Biochemist: How does an antibody grip a surface where lysines and aspartates sit among small greasy side chains? Burying a charge is costly unless it finds a partner. Our target is the twitching motility protein PilT from Endozoicomonas montiporae, possibly just one domain.

Target: MNIDKILQLLADKKGSECFFTVGIPPNLKIGKSIHNVGSTVLTSEQANQSIRAFMGEERFEQFAKNKECNYGYNLKDVGRFRISAFFQKSEPGMVIL

Starting antibody Fv: VH: QVQLQQSGSELVRPGASVKLSCKASGYTFTEYKIHWVKQRPGQGLEWIGTIDPADGDTYYDEKFKNKATLTVDTSSSTAFMQLSSLTSEDSAVYFCTREYLEGGILQLFGYWGQGTLVTVSA VL: QAVVTQESALTTSPGETVTLTCRSSTGAVTDSHWVNWVQEKPDHFFTGLIGDTDKRFPGVPARFSGSLIGHKAALTITGAQTEDESVYFCALVYFRRAVFGGGTKLTVL

This is the structural model for those sequences.
Amino acid sequence: MNIDKILQLLADKKGSECFFTVGIPPNLKIGKSIHNVGSTVLTSEQANQSIRAFMGEERFEQFAKNKECNYGYNLKDVGRFRISAFFQKSEPGMVIL
Amino acid sequence: QVQLQQSGSELVRPGASVKLSCKASGYTFTEYKIHWVKQRPGQGLEWIGTIDPADGDTYYDEKFKNKATLTVDTSSSTAFMQLSSLTSEDSAVYFCTREYLEGGILQLFGYWGQGTLVTVSA
Amino acid sequence: QAVVTQESALTTSPGETVTLTCRSSTGAVTDSHWVNWVQEKPDHFFTGLIGDTDKRFPGVPARFSGSLIGHKAALTITGAQTEDESVYFCALVYFRRAVFGGGTKLTVL
Repeated sequence: MNIDKILQLLADKKGSECFFTVGIPPNLKIGKSIHNVGSTVLTSEQANQSIRAFMGEERFEQFAKNKECNYGYNLKDVGRFRISAFFQKSEPGMVIL
Repeated sequence: QVQLQQSGSELVRPGASVKLSCKASGYTFTEYKIHWVKQRPGQGLEWIGTIDPADGDTYYDEKFKNKATLTVDTSSSTAFMQLSSLTSEDSAVYFCTREYLEGGILQLFGYWGQGTLVTVSA
Repeated sequence: QAVVTQESALTTSPGETVTLTCRSSTGAVTDSHWVNWVQEKPDHFFTGLIGDTDKRFPGVPARFSGSLIGHKAALTITGAQTEDESVYFCALVYFRRAVFGGGTKLTVL
């Protein structure tokens, strides 16, 4: 899953948060409401592959070791985001602000 | 059902301004952006710009940022485009479109108005 | 600024499969371009066909499909019908903006 596309959508809709966790579709908080991004429920494999591709190998290796990761991300011409990555029940997830 | 009803044809003189309207119905007006598109005879489509009805935020193609001004009136669910300093190159059919956004799918041009013909004639 | 290029005209026959392409002057067309396809029927009657590369707009017949082929976007009509005679535009979508191709006139004889 291309997380940069999801962040473009979050910025375009002026949303506050993106949730990317195993067991549910990715979703966005826009105003007071939660909106699914597609109908595809994220699997463990999809979440791992997507987060790894998004963070890059070096950051993902540290994330997997430490079980958490927080950093700033600048998506050119779109905006700046705060990334909070974590493991829940041994599955990776992210909340993006 | 989503409908975009555009204002009628305009015949205007060079140097004048014109304000075109696009009245939306069948959905919550502030939830989706409106885009404006130009079609000259024998030419393709040109994207002019977009407006977010929720806060009035706009973004224009460079070719149109000194030509077009996009506004909305949320109380009437209507989007407007003003074209200024008209020349013969502004003679065209102008469309408003509403984006379609479902399940993360972004189709900027899912719903179309019927178009408004603007003719600039001396 | 990107220039988006399409075939100016294509001719096909009822029942045939035809593919229209959409190319960018700046490089390969990717899923990050959110490719849109739009159909223009006579008298400036426009409808959206495809968004985000391959996602059909509601009500669009299944014979229309979108894809990325090589470095281009493609619209494929599998089993063309006479009512498919139209002009087809692609658009590459960026954050907040879009660039249209020149349009392809499809003739179905």

Structural biologist: Every structure and binding outcome here is a computed estimate, and none has been measured. Numbering is sequential along each chain. Residues labelled heavy-chain or light-chain are the antibody's; the others are the target's.

Biochemist: The first trial changes heavy-chain aspartate 57 to glutamate in CDR-H2 and glutamate 99 to glycine in CDR-H3. They form salt bridges with target Lys14 and Lys13, respectively. How does the interaction respond?

Structural biologist: It is predicted to be greatly diminished, with no reliable pose. Losing the Lys13 bridge may matter, but the changes can't be separated.

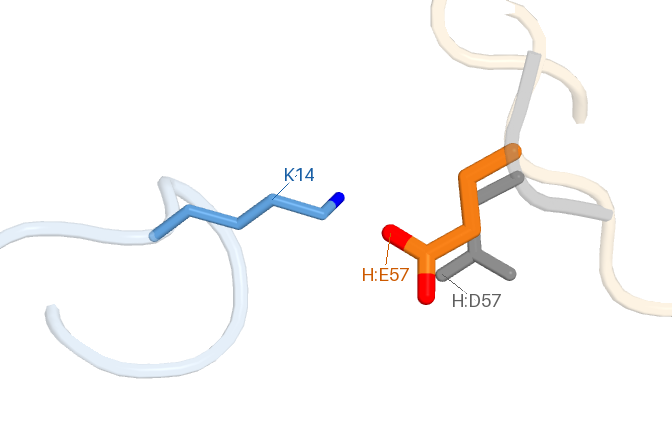
Heavy-chain aspartate 57 to glutamate, overlaid on the parent's pose near Lys14, with the old side chain gray, the new orange and the target blue. Throughout, dashed lines are the polar contacts of just the one model drawn; the text follows the consensus of the predictions, so the two can differ.

Biochemist: Take heavy-chain glutamate 99 to proline, with heavy-chain tyrosine 32 to glycine, a CDR-H1 position lacking steady contact. Does binding rise, fall or hold?

Structural biologist: Predicted binding falls, and placement is uncertain. The Lys13 partner is again missing, and both changes could disturb loop shape.

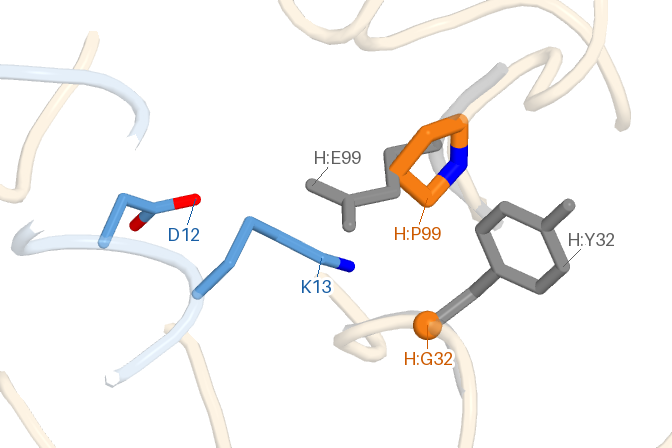
Heavy-chain glutamate 99 to proline and tyrosine 32 to glycine, overlaid on the parent's pose near Asp12 and Lys13.

Biochemist: Light-chain tryptophan 34 to phenylalanine, in CDR-L1? The tryptophan rests against target Lys5. More or less avid?

Structural biologist: Far less avid in the prediction, with no dependable pose to explain why. The starting design stays the parent.

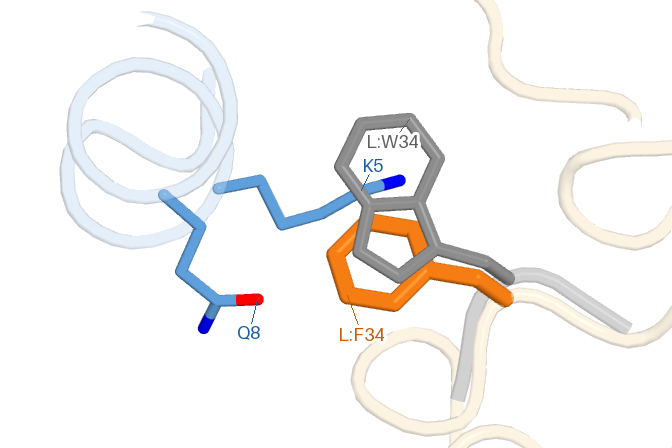
Light-chain tryptophan 34 to phenylalanine, overlaid on the parent's pose near Lys5 and Gln8.

Biochemist: What about heavy-chain lysine 33 to glycine and light-chain serine 32 to leucine? The lysine pairs with target Asp12; the serine hydrogen-bonds to Asn2.

Structural biologist: The modelled interaction is much diminished, and docking is unresolved. Neither replacement can supply the original polar bond, so either could be responsible.

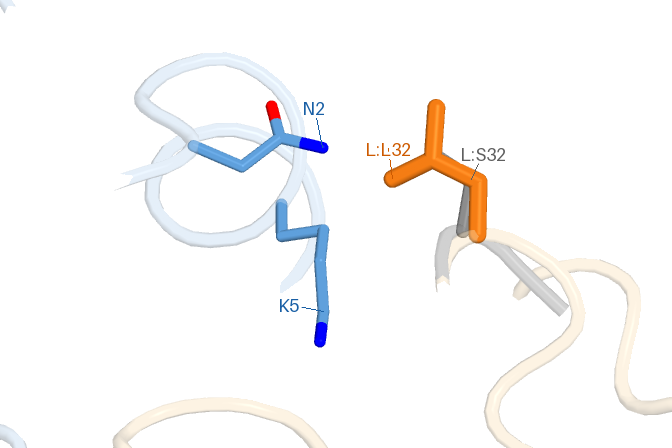
Light-chain serine 32 to leucine, overlaid on the parent's pose near Asn2 and Lys5.

Biochemist: Light-chain histidine 33 in CDR-L1 has no steady contact. What does changing it to phenylalanine do?

Structural biologist: It raises predicted binding, making this the parent. Its backbone hydrogen-bonds to target Lys5, and neighboring light-chain residues gain bonds to Asn2 and Gln8, although heavy-chain Gly103 loses one to Gly38. The ring probably helps indirectly, by positioning the loop.

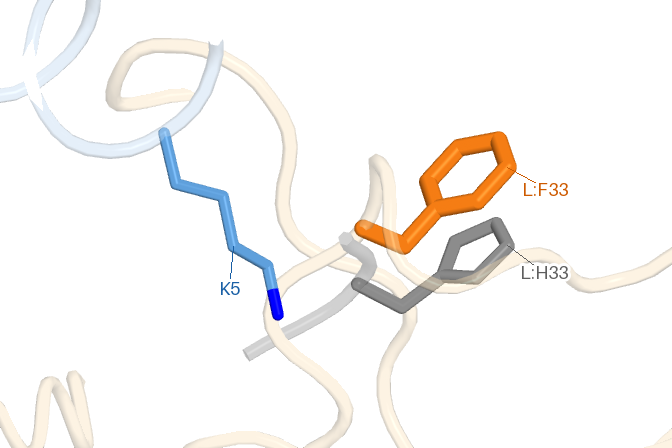
Light-chain histidine 33 to phenylalanine, with Lys5.

Biochemist: Light-chain Trp34 now touches target Lys5 and hydrogen-bonds to Gln8. How avid is tryptophan 34 to phenylalanine on this parent?

Structural biologist: About equally avid, by computation, so tryptophan stays. Phenylalanine lies against Lys5, Gln8 and Leu9, perhaps offsetting the lost bond. The same change can evidently fare differently on different parents.

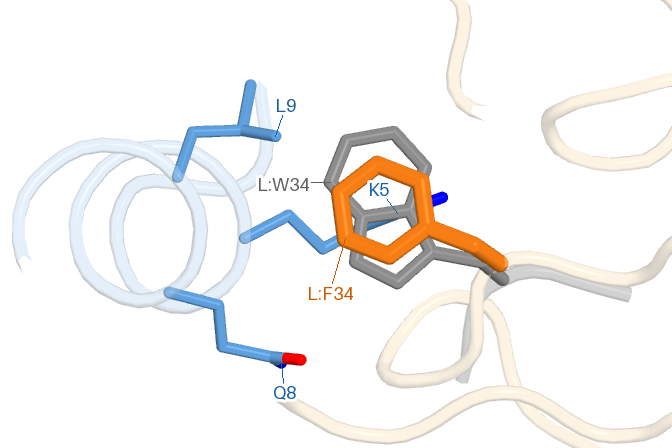
Light-chain tryptophan 34 to phenylalanine, with Lys5, Gln8 and Leu9.

Biochemist: Pair that change with light-chain phenylalanine 95 to tyrosine. This CDR-L3 residue contacts target Gln8, Ala11, Asp12, Asp77 and Val78.

Structural biologist: The predicted interaction is essentially unaltered, and the parent stands. Tyrosine keeps a backbone bond to Gln8 and still covers Ala11, Asp12 and Val78. Its hydroxyl adds no evident benefit.

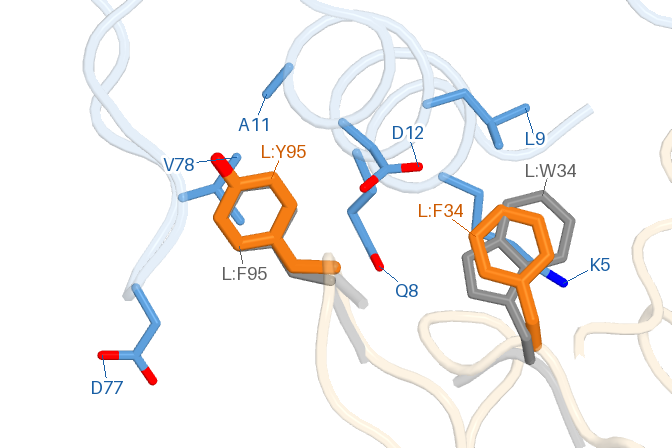
Light-chain phenylalanine 95 to tyrosine and tryptophan 34 to phenylalanine, with Lys5, Gln8, Leu9, Ala11, Asp12, Asp77 and Val78.

Biochemist: And light-chain tryptophan 34 to asparagine with aspartate 52 to glutamine? That CDR-L2 aspartate pairs with target Lys5, which the tryptophan also touches.

Structural biologist: Expected binding drops sharply, without a trustworthy pose. Lys5 would lose both its aromatic cover and its countercharge, a plausible cause.

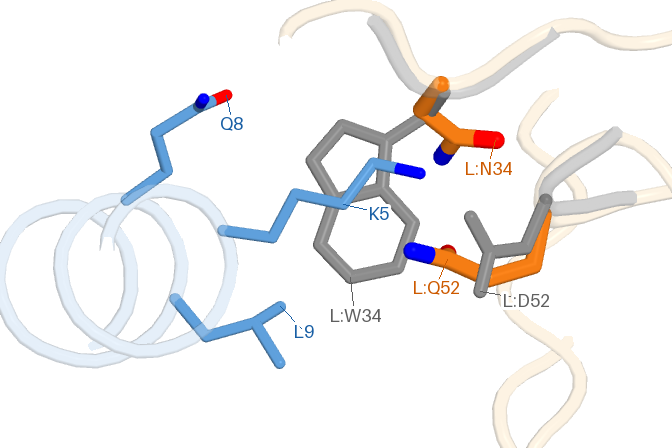
Light-chain aspartate 52 to glutamine and tryptophan 34 to asparagine, overlaid on the parent's pose near Lys5, Gln8 and Leu9.

Biochemist: Consider heavy-chain aspartate 55 to glutamine and light-chain aspartate 31 to tyrosine. The former, in CDR-H2, bridges to target Lys14; the latter, in CDR-L1, hydrogen-bonds to Asn2 and Lys5.

Structural biologist: That variant is predicted to bind far less avidly and finds no convincing position. Removing two carboxylates near lysines may be costly, though their shares are unknown.

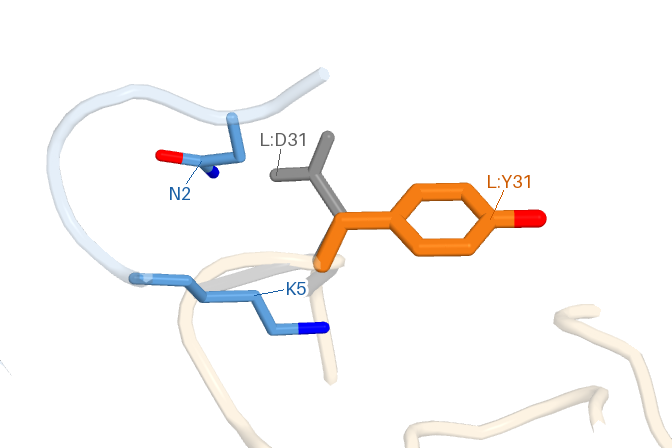
Light-chain aspartate 31 to tyrosine, overlaid on the parent's pose near Asn2 and Lys5.

Biochemist: Heavy-chain leucine 108, in CDR-H3, has no steady contact. Suppose it becomes threonine, alongside light-chain tryptophan 34 to phenylalanine?

Structural biologist: The computed interaction is about unaltered, so neither is kept. Threonine makes no lasting contact either, and phenylalanine again meets target Lys5, Gln8 and Leu9.

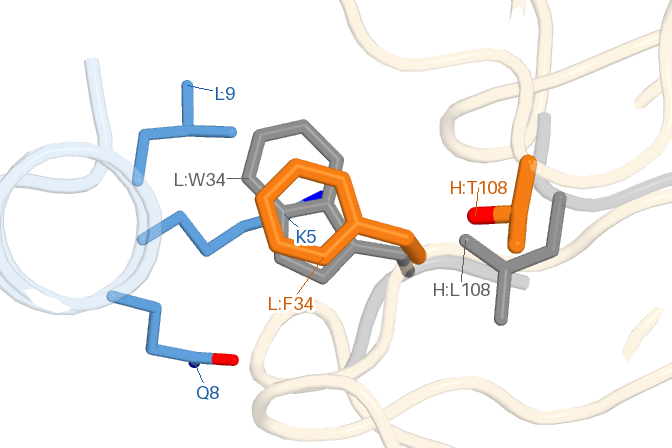
Light-chain tryptophan 34 to phenylalanine and heavy-chain leucine 108 to threonine, with Lys5, Gln8 and Leu9.

Biochemist: Heavy-chain Gly104 in CDR-H3 grazes target Val37 and Gly38. What of glycine 104 to asparagine, with light-chain aspartate 52 to tyrosine at the Lys5 bridge?

Structural biologist: Together they lower predicted binding. Asparagine touches Val37 and tyrosine leans on Lys5, but those contacts probably can't repay the lost charge pair.

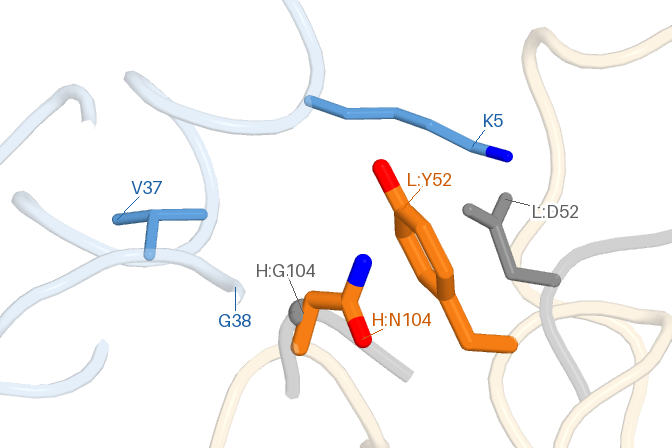
Heavy-chain glycine 104 to asparagine and light-chain aspartate 52 to tyrosine, with Lys5, Val37 and Gly38.

Biochemist: Then heavy-chain glycine 104 to leucine, with light-chain arginine 96 to tyrosine? That CDR-L3 arginine lies against target Asp12.

Structural biologist: More avid, the prediction says, and both carry forward. Leucine reaches Met1, Lys5, Ile6 and Val37, a largely greasy patch. Tyrosine stays against Asp12, which gains a hydrogen bond from heavy-chain Tyr59, while heavy-chain Asp52 loses its Lys14 bridge. Hydrophobic burial is a likely contributor, but neither change is isolated.

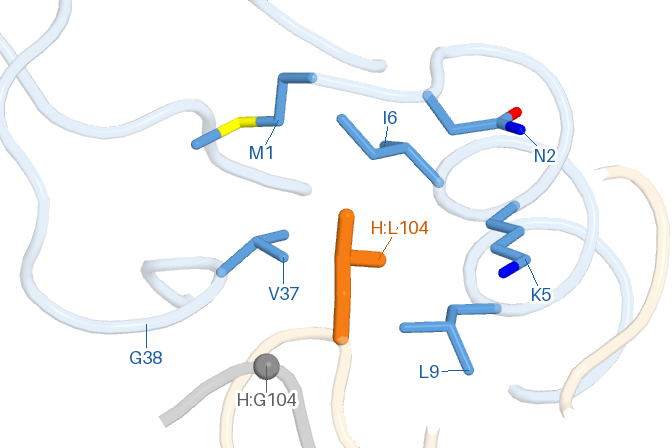
Heavy-chain glycine 104 to leucine, with Met1, Asn2, Lys5, Ile6, Leu9, Val37 and Gly38.

Biochemist: How do heavy-chain aspartate 55 to glutamine and glycine 103 to alanine alter things? The aspartate pairs with target Lys14; the CDR-H3 glycine brushes Leu9, Val37 and Gly38.

Structural biologist: The modelled interaction is greatly diminished. Glutamine merely touches Lys14, although heavy-chain Asp52 regains its bridge. Alanine bonds to Gly38 backbone to backbone, but heavy-chain Leu104 leaves Lys5 and Ile6, and the Tyr59 bond on that chain disappears. Lost charge and shifted packing may both count.

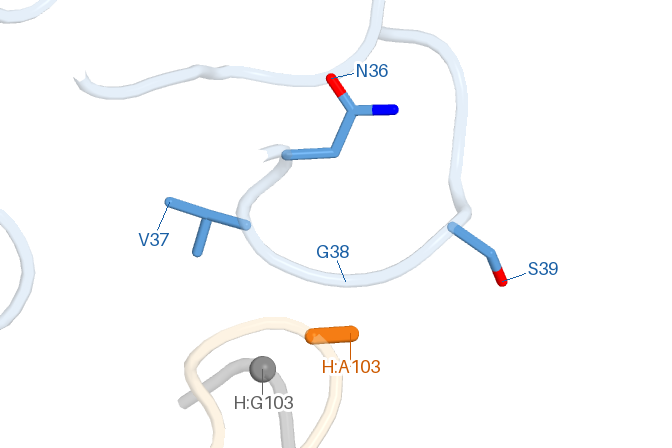
Heavy-chain glycine 103 to alanine, with Asn36, Val37, Gly38 and Ser39.

Biochemist: And heavy-chain glycine 103 to glutamine with light-chain serine 32 to aspartate? The serine now only skims target Lys5 and Gln8.

Structural biologist: Predicted binding is lowered. The Gly38 backbone bond appears again, and heavy-chain Leu104 again loses Lys5 and Ile6, suggesting that a side chain at 103 displaces it. The aspartate hydrogen-bonds to Asn2 but sits near target Asp4, which may repel it.

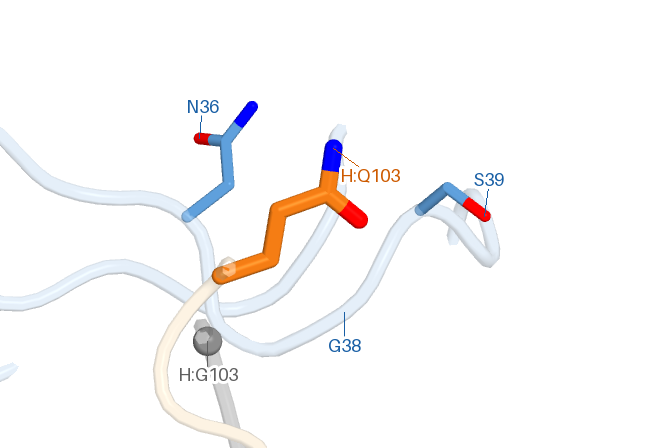
Heavy-chain glycine 103 to glutamine, with the parent overlaid on the new pose near Asn36, Gly38 and Ser39.

Biochemist: How avid is heavy-chain aspartate 57 to glycine with light-chain tyrosine 96 to phenylalanine? The aspartate bridges to target Lys14, and the tyrosine touches Asp12.

Structural biologist: It is expected to be more avid, and becomes the parent. Glycine makes no steady contact, but heavy-chain Asp55 still serves Lys14. Phenylalanine touches Asp12 and Leu9, which heavy-chain Leu104 now reaches too. Better packing around Leu9 may outweigh a spare bridge, though the credit can't be divided.

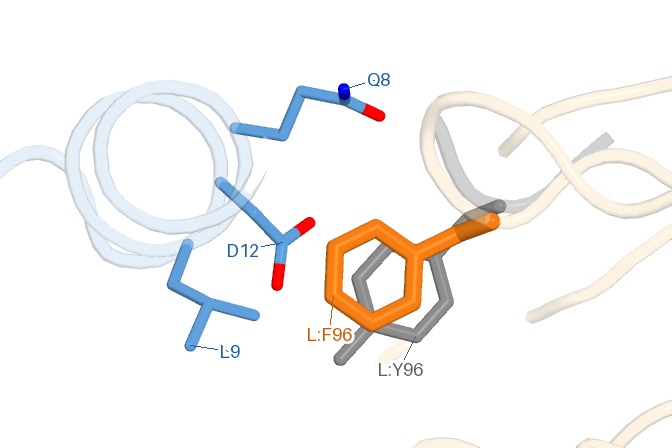
Light-chain tyrosine 96 to phenylalanine, with Gln8, Leu9 and Asp12.

Biochemist: What about heavy-chain aspartate 55 to tyrosine, at that Lys14 bridge, with light-chain tryptophan 34 to histidine, against target Lys5 and Gln8?

Structural biologist: The predicted interaction is severely diminished, with no credible pose. Lys14 would lose its remaining partner, and histidine offers a smaller, more polar surface. Either could hurt.

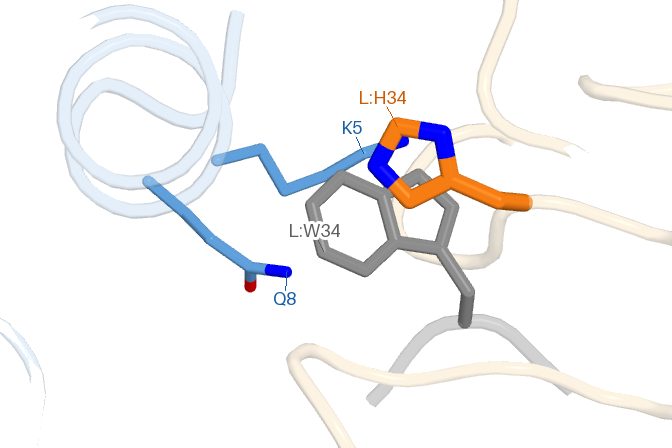
Light-chain tryptophan 34 to histidine, with Lys5 and Gln8.

Biochemist: Light-chain Asp31 makes backbone hydrogen bonds to target Asn2 and Lys5. Does aspartate 31 to isoleucine raise, lower or preserve binding?

Structural biologist: It lowers predicted binding steeply, leaving the pose undetermined. Isoleucine still has a backbone, so I infer that aspartate's charge or small size helps seat the loop. That fits the earlier tyrosine variant too.

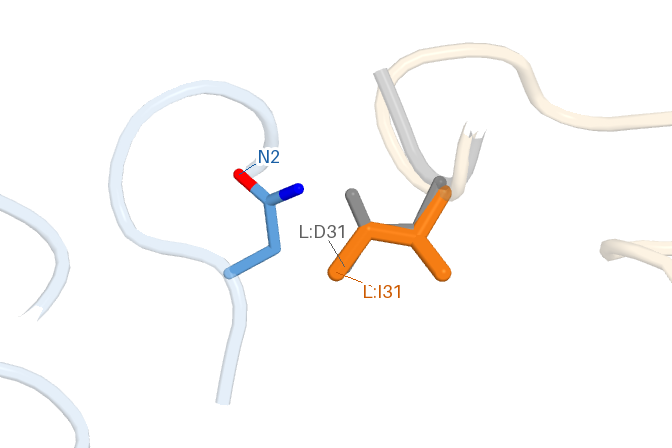
Light-chain aspartate 31 to isoleucine, overlaid on the parent's pose near Asn2.

Biochemist: Which design comes out best overall?

Structural biologist: The one carrying heavy-chain Gly57 and Leu104 with light-chain Phe33 and Phe96. It is predicted to bind far better than the start, through a confidently modelled interface.

Final design: VH: QVQLQQSGSELVRPGASVKLSCKASGYTFTEYKIHWVKQRPGQGLEWIGTIDPADGGTYYDEKFKNKATLTVDTSSSTAFMQLSSLTSEDSAVYFCTREYLEGLILQLFGYWGQGTLVTVSA VL: QAVVTQESALTTSPGETVTLTCRSSTGAVTDSFWVNWVQEKPDHFFTGLIGDTDKRFPGVPARFSGSLIGHKAALTITGAQTEDESVYFCALVYFFRAVFGGGTKLTVL

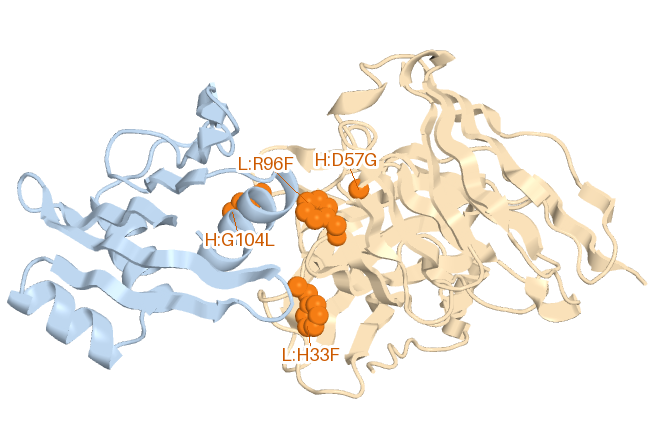
The final complex, target pale blue and antibody pale orange, with side chains that differ from the start as orange spheres.

Biochemist: So what does this target want?

Structural biologist: The predictions favor nonpolar packing on its helix, flanked by matched charges. Heavy-chain Leu104 covers Met1, Ile6, Leu9 and Val37, with heavy-chain Leu101 and light-chain Phe96 also on Leu9. Light-chain 95 suits phenylalanine or tyrosine over Ala11 and Val78. Light-chain 34 suits tryptophan, or phenylalanine once light-chain Phe33 is present.

They also favor pairing light-chain Asp52 with Lys5, heavy-chain Asp55 with Lys14, and heavy-chain Lys33 with Asp12, while keeping light-chain Asp31 and heavy-chain Gly103. They disfavor removing those charges or heavy-chain Glu99, putting small polar residues at light-chain 34, and placing an acid near target Asp4. Most of these cautions rest on paired changes, so they are less certain than the preference for Phe33 and Asp31 on the light chain.